Tuning a minibinder against RNA-binding protein S4

The target was RNA-binding protein S4 from Bacillaceae, in a sequence that may cover just one domain. Its binding site combined a helical patch, where leucine and methionine sat among arginines, with nearby strands and loops carrying more arginines and lysines.

The target sequence: MHIYQHFRPEEKEFIDTVIRWKEEVANQYAPKLTDFLHPRERQIVEAIIGSQSEVLVSFEGLLPDAERKRCLIYPDYFQPKIEDFDLALLEVEYPRKFITLEHRQILGALMSLGIRREKYGDILLSDDRIQLIAANELKSYITLQFTEVGKSQIELIEKNRKEIIQPNEEWSEYQTTVSSLRLDVMLSTLLKISRNKAQAYITTNKVKVNWREEDRVSFICEPGDMISVRGKGRLKIFSLDGQTRREKWKVTAGLLN

The starting binder, a helical design of 63 residues: ESEYLKALSPKDRFLMKWILSLYYDNGFSESQIKDFIYDNRENYDISFDDMFSTFKKIVKERL

Here is the predicted structure of the unmutated complex.
């Protein structure tokens, strides 16, 4: 079986990179630390390196449910510690009594530093506290250069990893009813689009359920499922709240667009 | 690589790659991308209309 058979064509460059990393670690008998990988990239790493290799992998993003994590690829003699992932936790100090900063503003300010997205982990917002995770090798540069968000002066303060905040979820929650738990019906109802259009998104590989592409219109959704639709944003199914007299499901869902 | 992406200055191309990552990898909606491009208009050299149009052309190519 050709290794690329189970991946999308657009993933080929990253797959080749992971194969090269595996070979480097095997040949040098030394660990390699990657930049931050999003969930699909981590799935690819696990699939390519896997348990049939003398090479092992571990991921760290400072929170168990972190979206972006660095990967340590290492030989079996190596025992990774959290310090080996070289992560910096930085808190944004700002005049929180007078201004509010939004996630989009933080992203824009980080983008303006000329640093690639892969050097950053998650941005954590909880109430009025804001933290960001970055590759430790860039800590000094980011701290020196990241001094404004919008028109507001800010300061980055390094925090011990134990001071990490748990981010608030930013879902716009609402309740609705669906005739079925099928993916096409869920998307049609939650995105307020025709069922035909929802099916088109699914069958043309624009929908992911829990970070995996899903092309089955009849896939049955469950509480806890996170669904992303290219161009439309993310949806989360929080709960099924029982059935109506007409046997439709009452659903509590969230939209993050 | 897209010809629309190659046509951008190095500065604008870097920013567009960031924007495309938000769209494809972070699941930002087109509306969120439009707002993001507008809010960051001082950070790129071309006009807002051209930057957003370039984004849409790249997405339409399916590359």
């Amino acid at each position: 079986m050709h290794i690329y058979q189970h991946f999308r064509p657009e993933e080929k460059e990253f797959i080749d990179t992971v194969i090269r990393w595996k070979e480097e670690v095997a040949n040098q008998y030394a660990p390699k630390l990657t930049d931050f990988l999003h969930p699909r990239e981590r799935q690819i790493v696990e699939a390519i390196i896997g348990s049939q290799s003398e090479v092992l992998v571990s991921f760290e993003g400072l929170l168990p449910d972190a979206e972006r994590k660095r990967c340590l690829i290492y030989p079996d003699y190596f025992q990774p510690k959290i310090e080996d992932f070289d992560l910096a936790l930085l808190e944004v100090e700002y005049p929180r009594k007078f201004i509010t900063l939004e996630h989009r503003q933080i992203l824009g300010a980080l983008m303006s530093l000329g640093i690639r997205r892969e050097k950053y982990g998650d941005i954590l917002l909880s109430d009025d506290r804001i933290q960001l995770i970055a590759a430790n090798e860039l800590k000094s540069y980011i701290t020196l250069q990241f001094t404004e968000v919008g028109k507001s002066q800010i300061e980055l303060i390094e925090k011990n990893r134990k001071e990490i905040i748990q981010p608030n979820e930013e879902w716009s929650e609402y309740q609705t009813t669906v005739s079925s738990l099928r993916l096409d019906v869920m998307l049609s109802t939650l995105l307020k689009i025709s069922r035909n259009k929802a099916q088109a998104y699914i069958t043309t590989n624009k929908v992911k359920v829990n970070w995996r592409e899903e092309d089955r219109v009849s896939f049955i959704c469950e509480p806890g499922d996170m669904i992303s639709v290219r161009g439309k944003g993310r949806l989360k199914i929080f709960s099924l709240d029982g059935q109506t007299r007409r046997e439709k499901w009452k659903v509590t869902a969230g939209l993050l667009n | 690589e897209s010809e629309y992406l190659k046509a951008l200055s190095p500065k604008d191309r870097f920013l567009m790659k960031w924007i495309l990552s938000l769209y494809y990898d972070n699941g930002f909606s087109e509306s969120q991308i439009k707002d993001f491009i507008y809010d960051n208009r001082e950070n790129y050299d071309i006009s807002f209309d051209d930057m957003f149009s370039t984004f849409k052309k790249i997405v339409k190519e399916r590359l």

Every structure and binding effect described here was predicted by computation, not measured. Each mutant was built from the best design so far, called the template, and compared with it. Replacements always refer to the binder.

The first mutant was Phe14Gln/Phe36Glu. Phe14, in the binder's second helix, had rested on the target's Gly114, Ile115 and Arg116, while Phe36, in the third helix, had covered the target's Arg104, Leu107, Gly108 and Met111. As far as predicted binding went, the pair was detrimental. The mutant could not be placed reliably on the target. Trading aromatic rings for polar side chains probably removed useful packing, though neither replacement could be blamed alone.

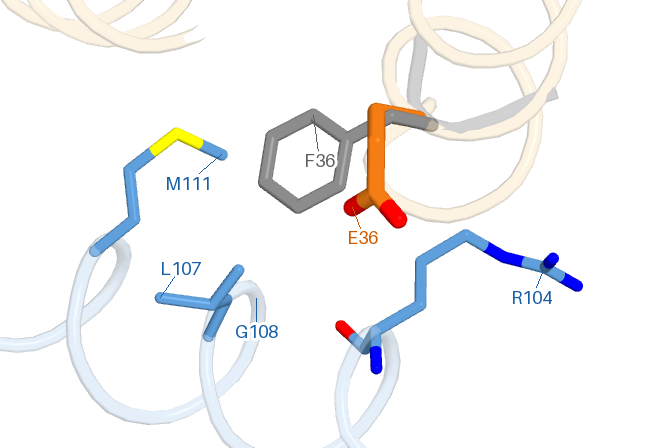
Phe36Glu laid onto the template's pose, with the old side chain in gray, the new one in orange and the target's Arg104, Leu107, Gly108 and Met111 in blue. Here and below, any dashes link polar atoms that lie close in one sampled model; the description keeps to bonds found in a majority of the models.

Asp25Arg reversed the charge of a second-helix residue that had leaned on the target's His38. The modeling suggested that it loosened binding relative to the template. No trustworthy arrangement of the complex emerged, but a long, positive side chain may have been a poor match for an already basic site.

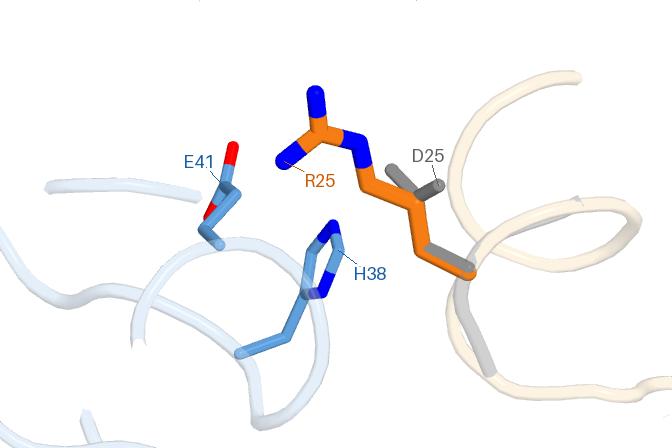
Asp25Arg overlaid on the template's pose, near the target's His38 and Glu41.

Asp25His/Phe36Asp changed both the aspartate beside the target's His38 and the ring lying over its Leu107 and Met111. The computed verdict was a probable impairment. The binder's position was left uncertain. A short, charged aspartate seemed ill suited to the nonpolar surface that Phe36 had covered, although the histidine may have contributed too.

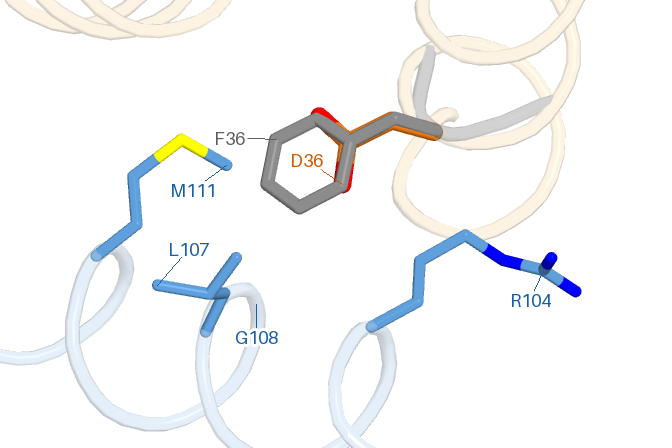
Phe36Asp superimposed on the template's pose, with the target's Arg104, Leu107, Gly108 and Met111.

Phe36Ile/Asn40Phe replaced two residues a turn apart on the third helix, both of which had touched the target's Met111. In comparison with the template, this mutant showed a loss of predicted affinity. It gave no dependable binding geometry. Hydrophobic character alone was apparently not enough: the branched isoleucine may have fitted less well than a flat ring, or the new phenylalanine may have lacked room.

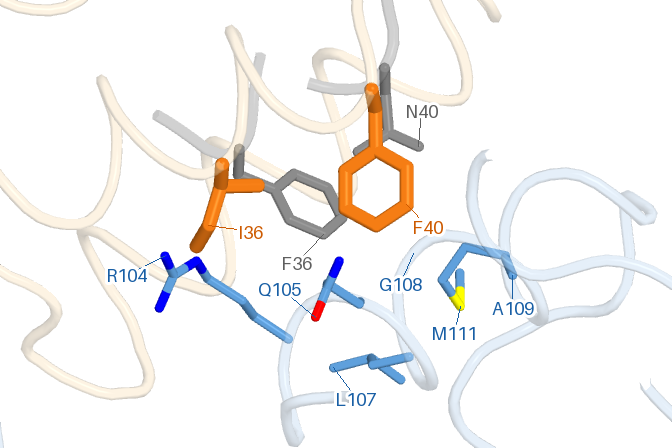
Phe36Ile/Asn40Phe beside the target's Arg104, Gln105, Leu107, Gly108, Ala109 and Met111.

Leu15Lys altered a second-helix residue that had lain against the target's Met111. For predicted binding, it was highly beneficial, and the mutant became the template. Lys15 still touched Met111. Elsewhere, the binder's Asn26 gained a hydrogen bond to the target's Arg117, and its Trp18 lost contact with the target's Leu107. Lysine can pack with its carbon chain while leaving its charged tip in water, which may have suited this position, but the contacts did not fully explain so large a gain.

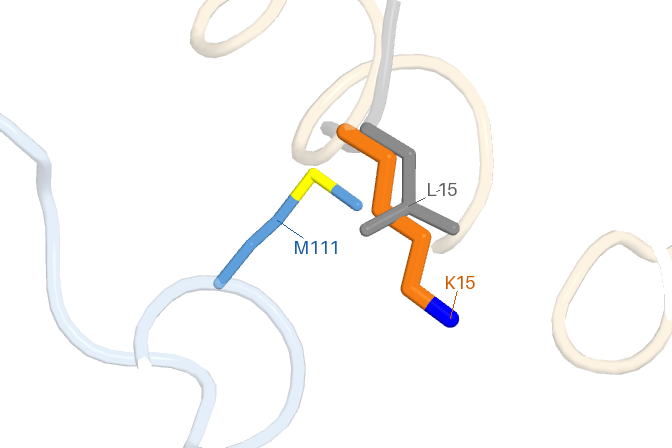
Leu15Lys next to the target's Met111.

Next came Tyr23Trp/Asp35Arg. The binder's Tyr23 had rested on the target loop at Arg230 and Gly231, and its Asp35 had sat against the target's Arg104. The calculation pointed to much looser binding than the template's. There was no credible complex to inspect. The larger ring may have crowded the loop, or the new arginine may have been repelled by Arg104, and the two effects could not be separated.

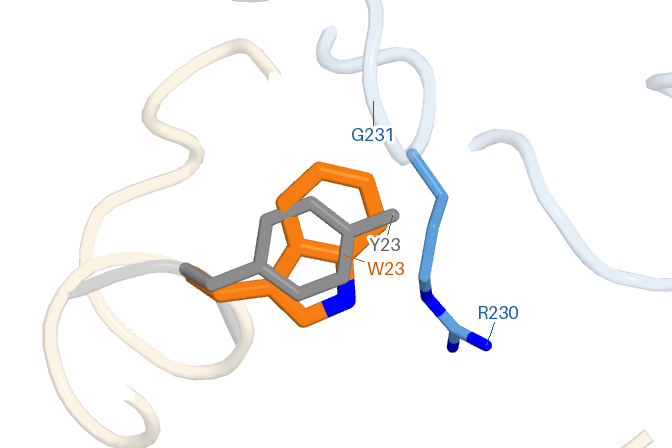
Tyr23Trp laid onto the template's pose, by the target's Arg230 and Gly231.

Glu30Gly removed a side chain at the start of the third helix, where the binder's backbone had formed a hydrogen bond with the backbone of the target's Gly231. The prediction was a severe impairment, with no well-defined placement on the target. Glycine can make the same backbone bond, so the cause was probably indirect: its flexibility may have unsettled the helix end that held the bond in position.

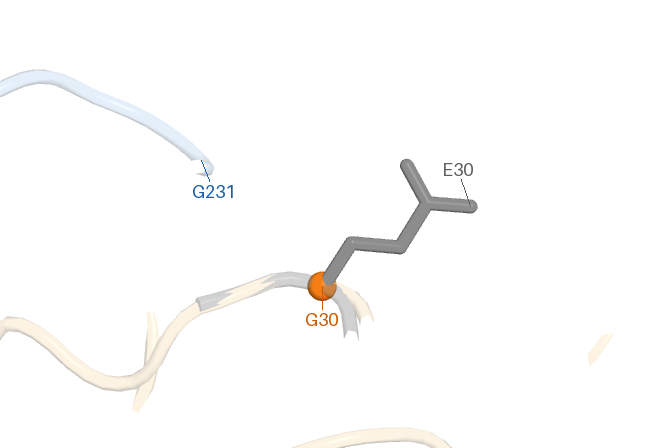
Glu30Gly overlaid on the template's pose, opposite the target's Gly231.

Asp35Val changed only the third-helix aspartate that had touched the target's Arg104. Where modeled binding was concerned, it was strongly detrimental. How the mutant would sit remained unresolved. Valine offered no negative charge to complement the arginine, and its branched side chain is only a modest helix former, so either property might have mattered.

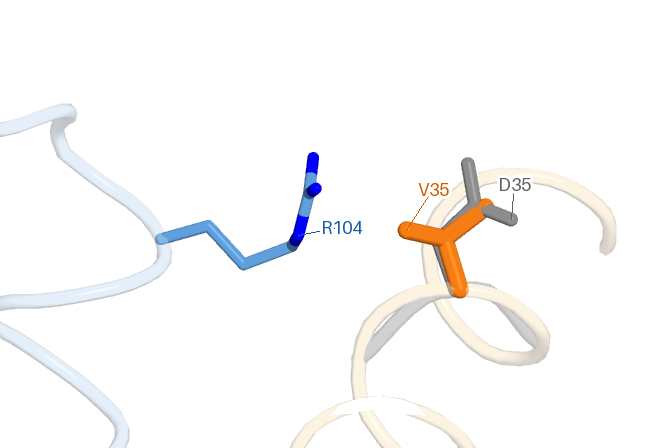
Asp35Val superimposed on the template's pose, beside the target's Arg104.

Leu22Ile/Asp25Leu involved two second-helix positions. Leu22 had nestled against the target's Leu107 and Arg117, and Asp25 against its His38. The model suggested that the pair greatly weakened binding, and it yielded no reliable contacts. Isoleucine branches closer to the backbone than leucine and may have disturbed the packing. Another setback accompanying the loss of Asp25 also hinted that a small acidic residue was preferred there.

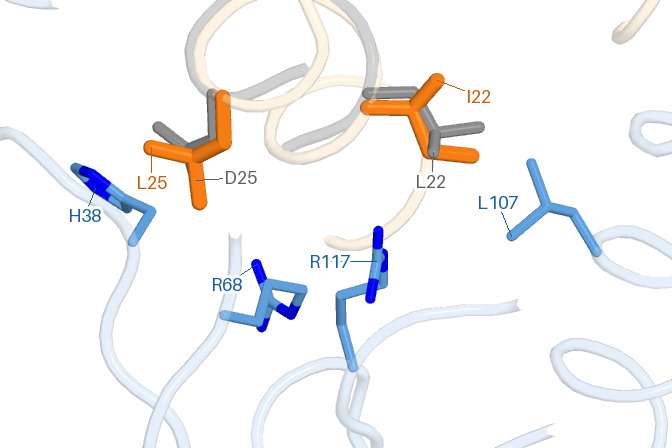
Leu22Ile/Asp25Leu laid onto the template's pose, with the target's His38, Arg68, Leu107 and Arg117.

Trp18Phe shrank a second-helix ring that had contacted the target's Leu110, Met111, Arg116, Arg117 and Tyr120 and had donated a hydrogen bond to the backbone of its Ile115. The computed result was a probable improvement, and this mutant, which retained Lys15, became the template. Phe18 gave up the hydrogen bond and settled against the target's Leu107, Met111, Arg117 and Tyr120. The binder's Phe14 and Ile19 now reached Met111 as well, while its Phe28 and Gln32 eased away from the target's Leu107 and Asn257, respectively. The smaller ring plausibly let the helix close more snugly around Met111.

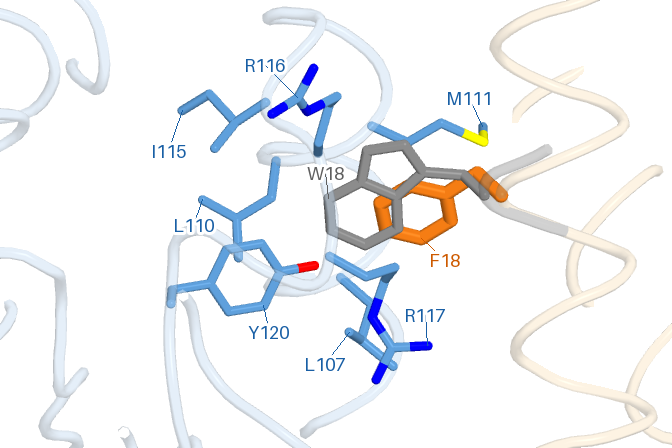
Trp18Phe among the target's Leu107, Leu110, Met111, Ile115, Arg116, Arg117 and Tyr120.

Leu63Phe changed the binder's C-terminal residue, which had only grazed the target's Lys206. Compared with the template, the mutant showed essentially no change in predicted affinity, and it was not kept. The ring brushed the target's Lys206 and Arg230, probably too lightly for the extra nonpolar surface to matter.

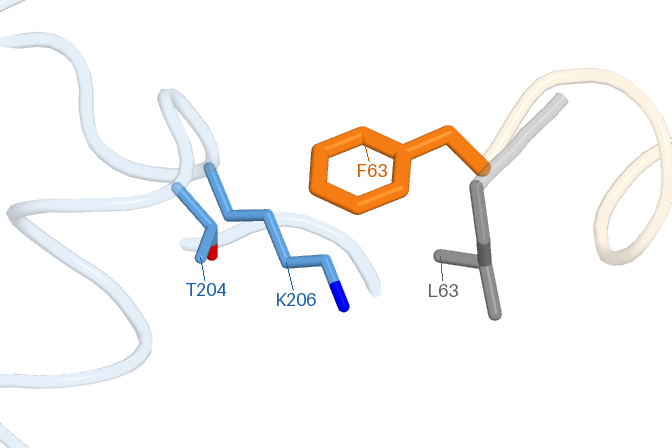
Leu63Phe near the target's Thr204 and Lys206.

Phe18Tyr added a hydroxyl to the ring seated against the target's Leu107, Met111, Arg117 and Tyr120. In terms of expected binding, it was very detrimental. No convincing docked structure was obtained. Size alone seemed an unlikely cause, since the larger tryptophan had been accommodated. More likely, a polar group at the very tip of the ring had neither space nor a hydrogen-bond partner.

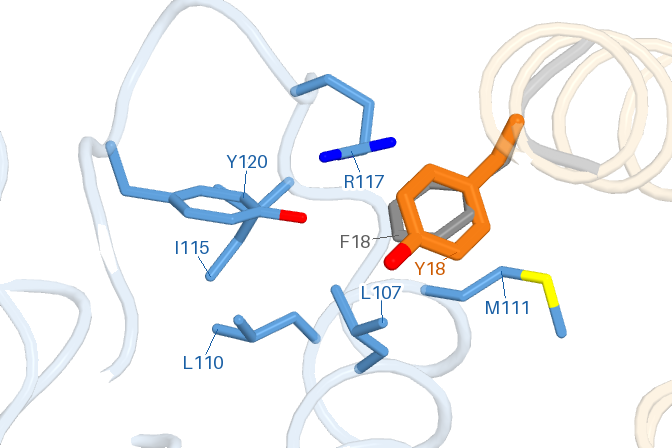
Phe18Tyr overlaid on the template's pose, among the target's Leu107, Leu110, Met111, Ile115, Arg117 and Tyr120.

Gln32His replaced a third-helix residue that had skimmed Leu256 and Asn257 at the end of the target chain. The modeled complex suggested that binding was about the same, so the template stood. Histidine made similarly faint contacts, and the binder's Phe28 regained its contact with the target's Leu107 to no evident benefit. Position 32 appeared to be peripheral.

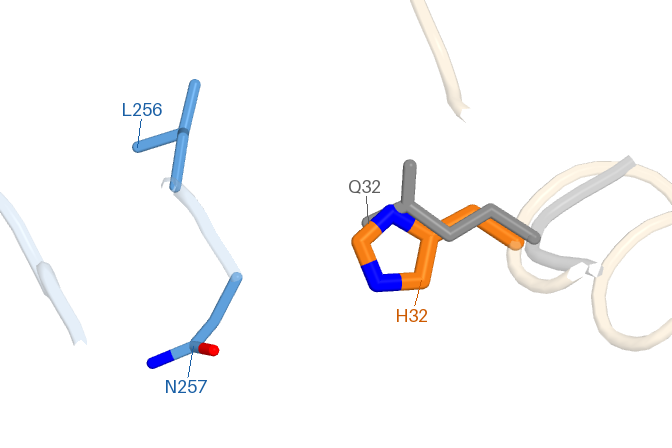
Gln32His alongside the target's Leu256 and Asn257.

Phe18Arg put a flexible, charged side chain where the ring had met the target's Leu107, Met111, Arg117 and Tyr120. The computed outcome was a probable impairment, and a large one. The binder found no clear seat on the target. Arginine would presumably have had to bury its charge among nonpolar groups, close to the like charge of Arg117.

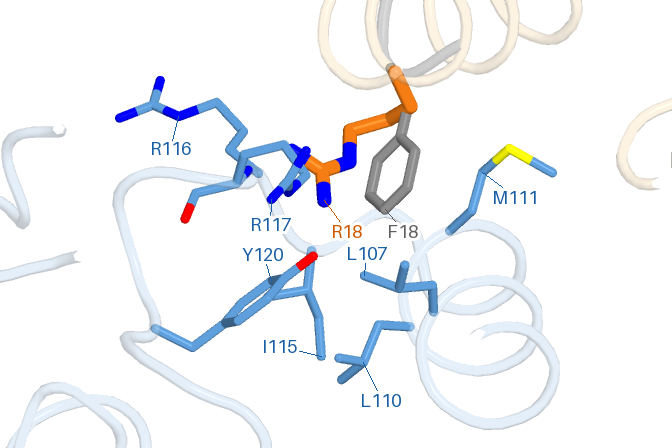
Phe18Arg superimposed on the template's pose, with target residues including Leu107, Met111, Arg116, Arg117 and Tyr120.

Lys15Ile exchanged the lysine lying on the target's Met111 for a branched hydrocarbon. Relative to the template, the binder carrying it lost predicted affinity. Ile15 still touched Met111, but the binder's Ile19 no longer did. With both leucine and isoleucine faring worse than lysine, the position seemed to prefer an unbranched chain or a charged tip to greater hydrophobicity.

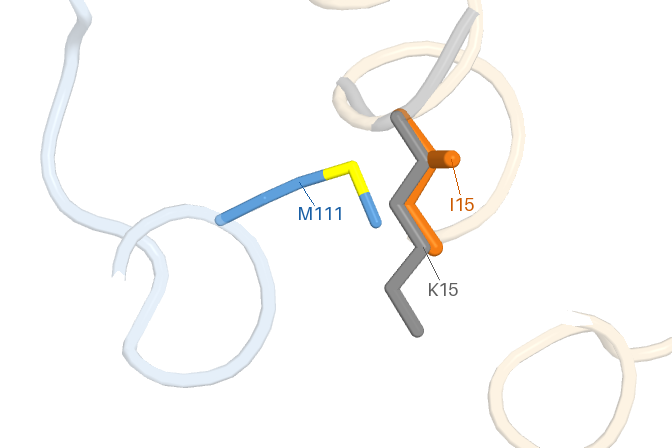
Lys15Ile beside the target's Met111.

Phe18Val/Tyr23Gln replaced two rings on the second helix, one from the pocket by the target's Met111 and Tyr120 and the other from the target loop at Arg230 and Gly231. For predicted binding, the combination was sharply detrimental. The complex could not be modeled with any certainty. Valine was probably too short to fill the pocket, and glutamine lacked tyrosine's broad face, but their shares of the loss were unknown.

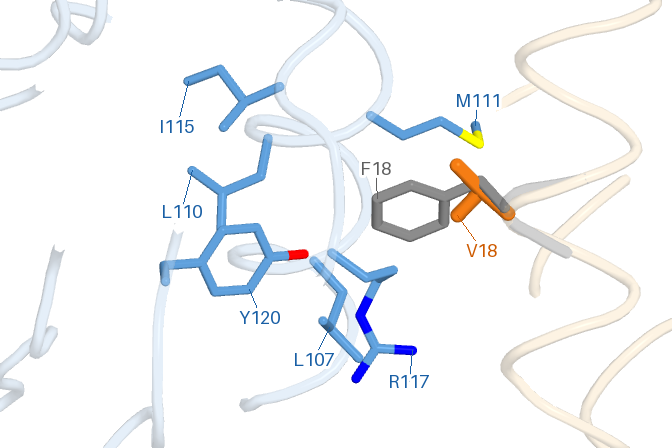
Phe18Val laid onto the template's pose, among the target's Leu107, Leu110, Met111, Ile115, Arg117 and Tyr120.

Asn26Asp/Leu63Asp introduced two negative charges. Asn26, in the second helix, had hydrogen-bonded to the target's Arg117 and, through its own backbone, to the target's Arg234, while Leu63 had lain just within reach of the target's Lys206. The modeled complex suggested tighter binding, and both replacements were kept. Asp26 preserved the backbone bond and formed salt bridges with the target's Arg68 and Arg117, and Asp63 formed one with Lys206. These attractions apparently outweighed the closeness of Asp26 to the target's negative Glu67, although neither replacement could be credited separately.

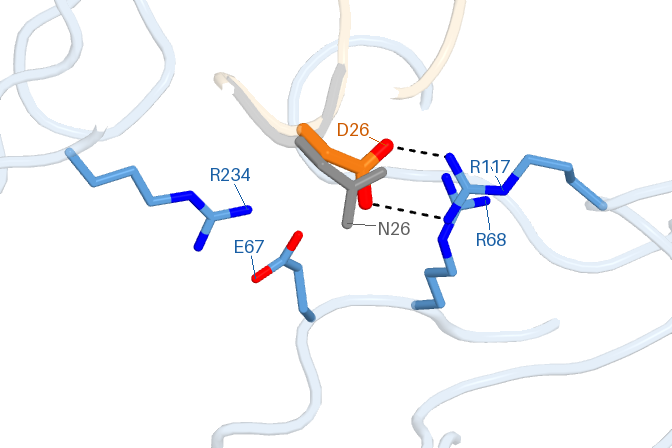
Asn26Asp with the target's Glu67, Arg68, Arg117 and Arg234.

The best design overall was therefore Leu15Lys/Trp18Phe/Asn26Asp/Leu63Asp. It was predicted to bind far better than the starting design, and its interface was modeled with confidence.

Its sequence: ESEYLKALSPKDRFKMKFILSLYYDDGFSESQIKDFIYDNRENYDISFDDMFSTFKKIVKERD

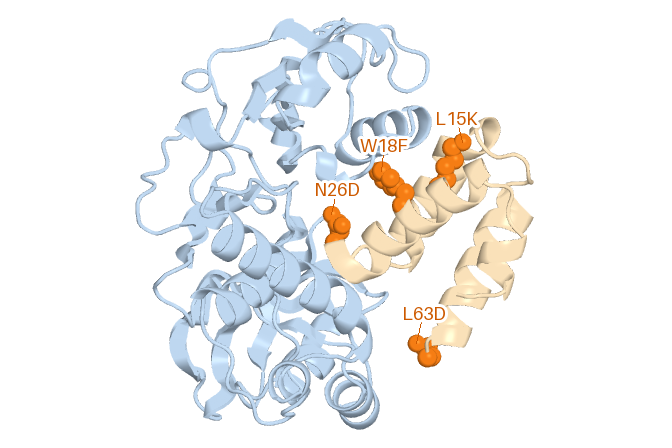
The whole final complex, with the target in pale blue, the binder in pale orange and the side chains that differ from the start as orange spheres.

Taken together, the predictions favored a binder that fitted closely around the target's Leu107 and Met111. Phenylalanine was the best residue tried at binder position 18, where tryptophan was workable and tyrosine or arginine was very costly. Lysine beat leucine and isoleucine at position 15. The binder's Phe14, Ile19, Phe36 and Asn40 completed the packing around Met111, and every mutant lacking Phe36 fared worse, though each carried a second replacement. At the target's Arg230 and Gly231 loop, the favored design kept Tyr23, which was changed only in pairs, and a backbone hydrogen bond from Glu30, where glycine was poorly tolerated.

Around that core, the predictions favored acidic side chains facing this basic site: the binder's Asp25 by the target's His38, Asp35 and Asp39 near its Arg104, and the jointly introduced Asp26 and Asp63 reaching its Arg68, Arg117 and Lys206. Uncharged replacements at the fringe, at binder positions 32 and 63, made little difference. The changes to avoid were a hydroxyl or a positive charge at position 18, glycine at position 30, and positive or hydrophobic residues in place of Asp25 and Asp35.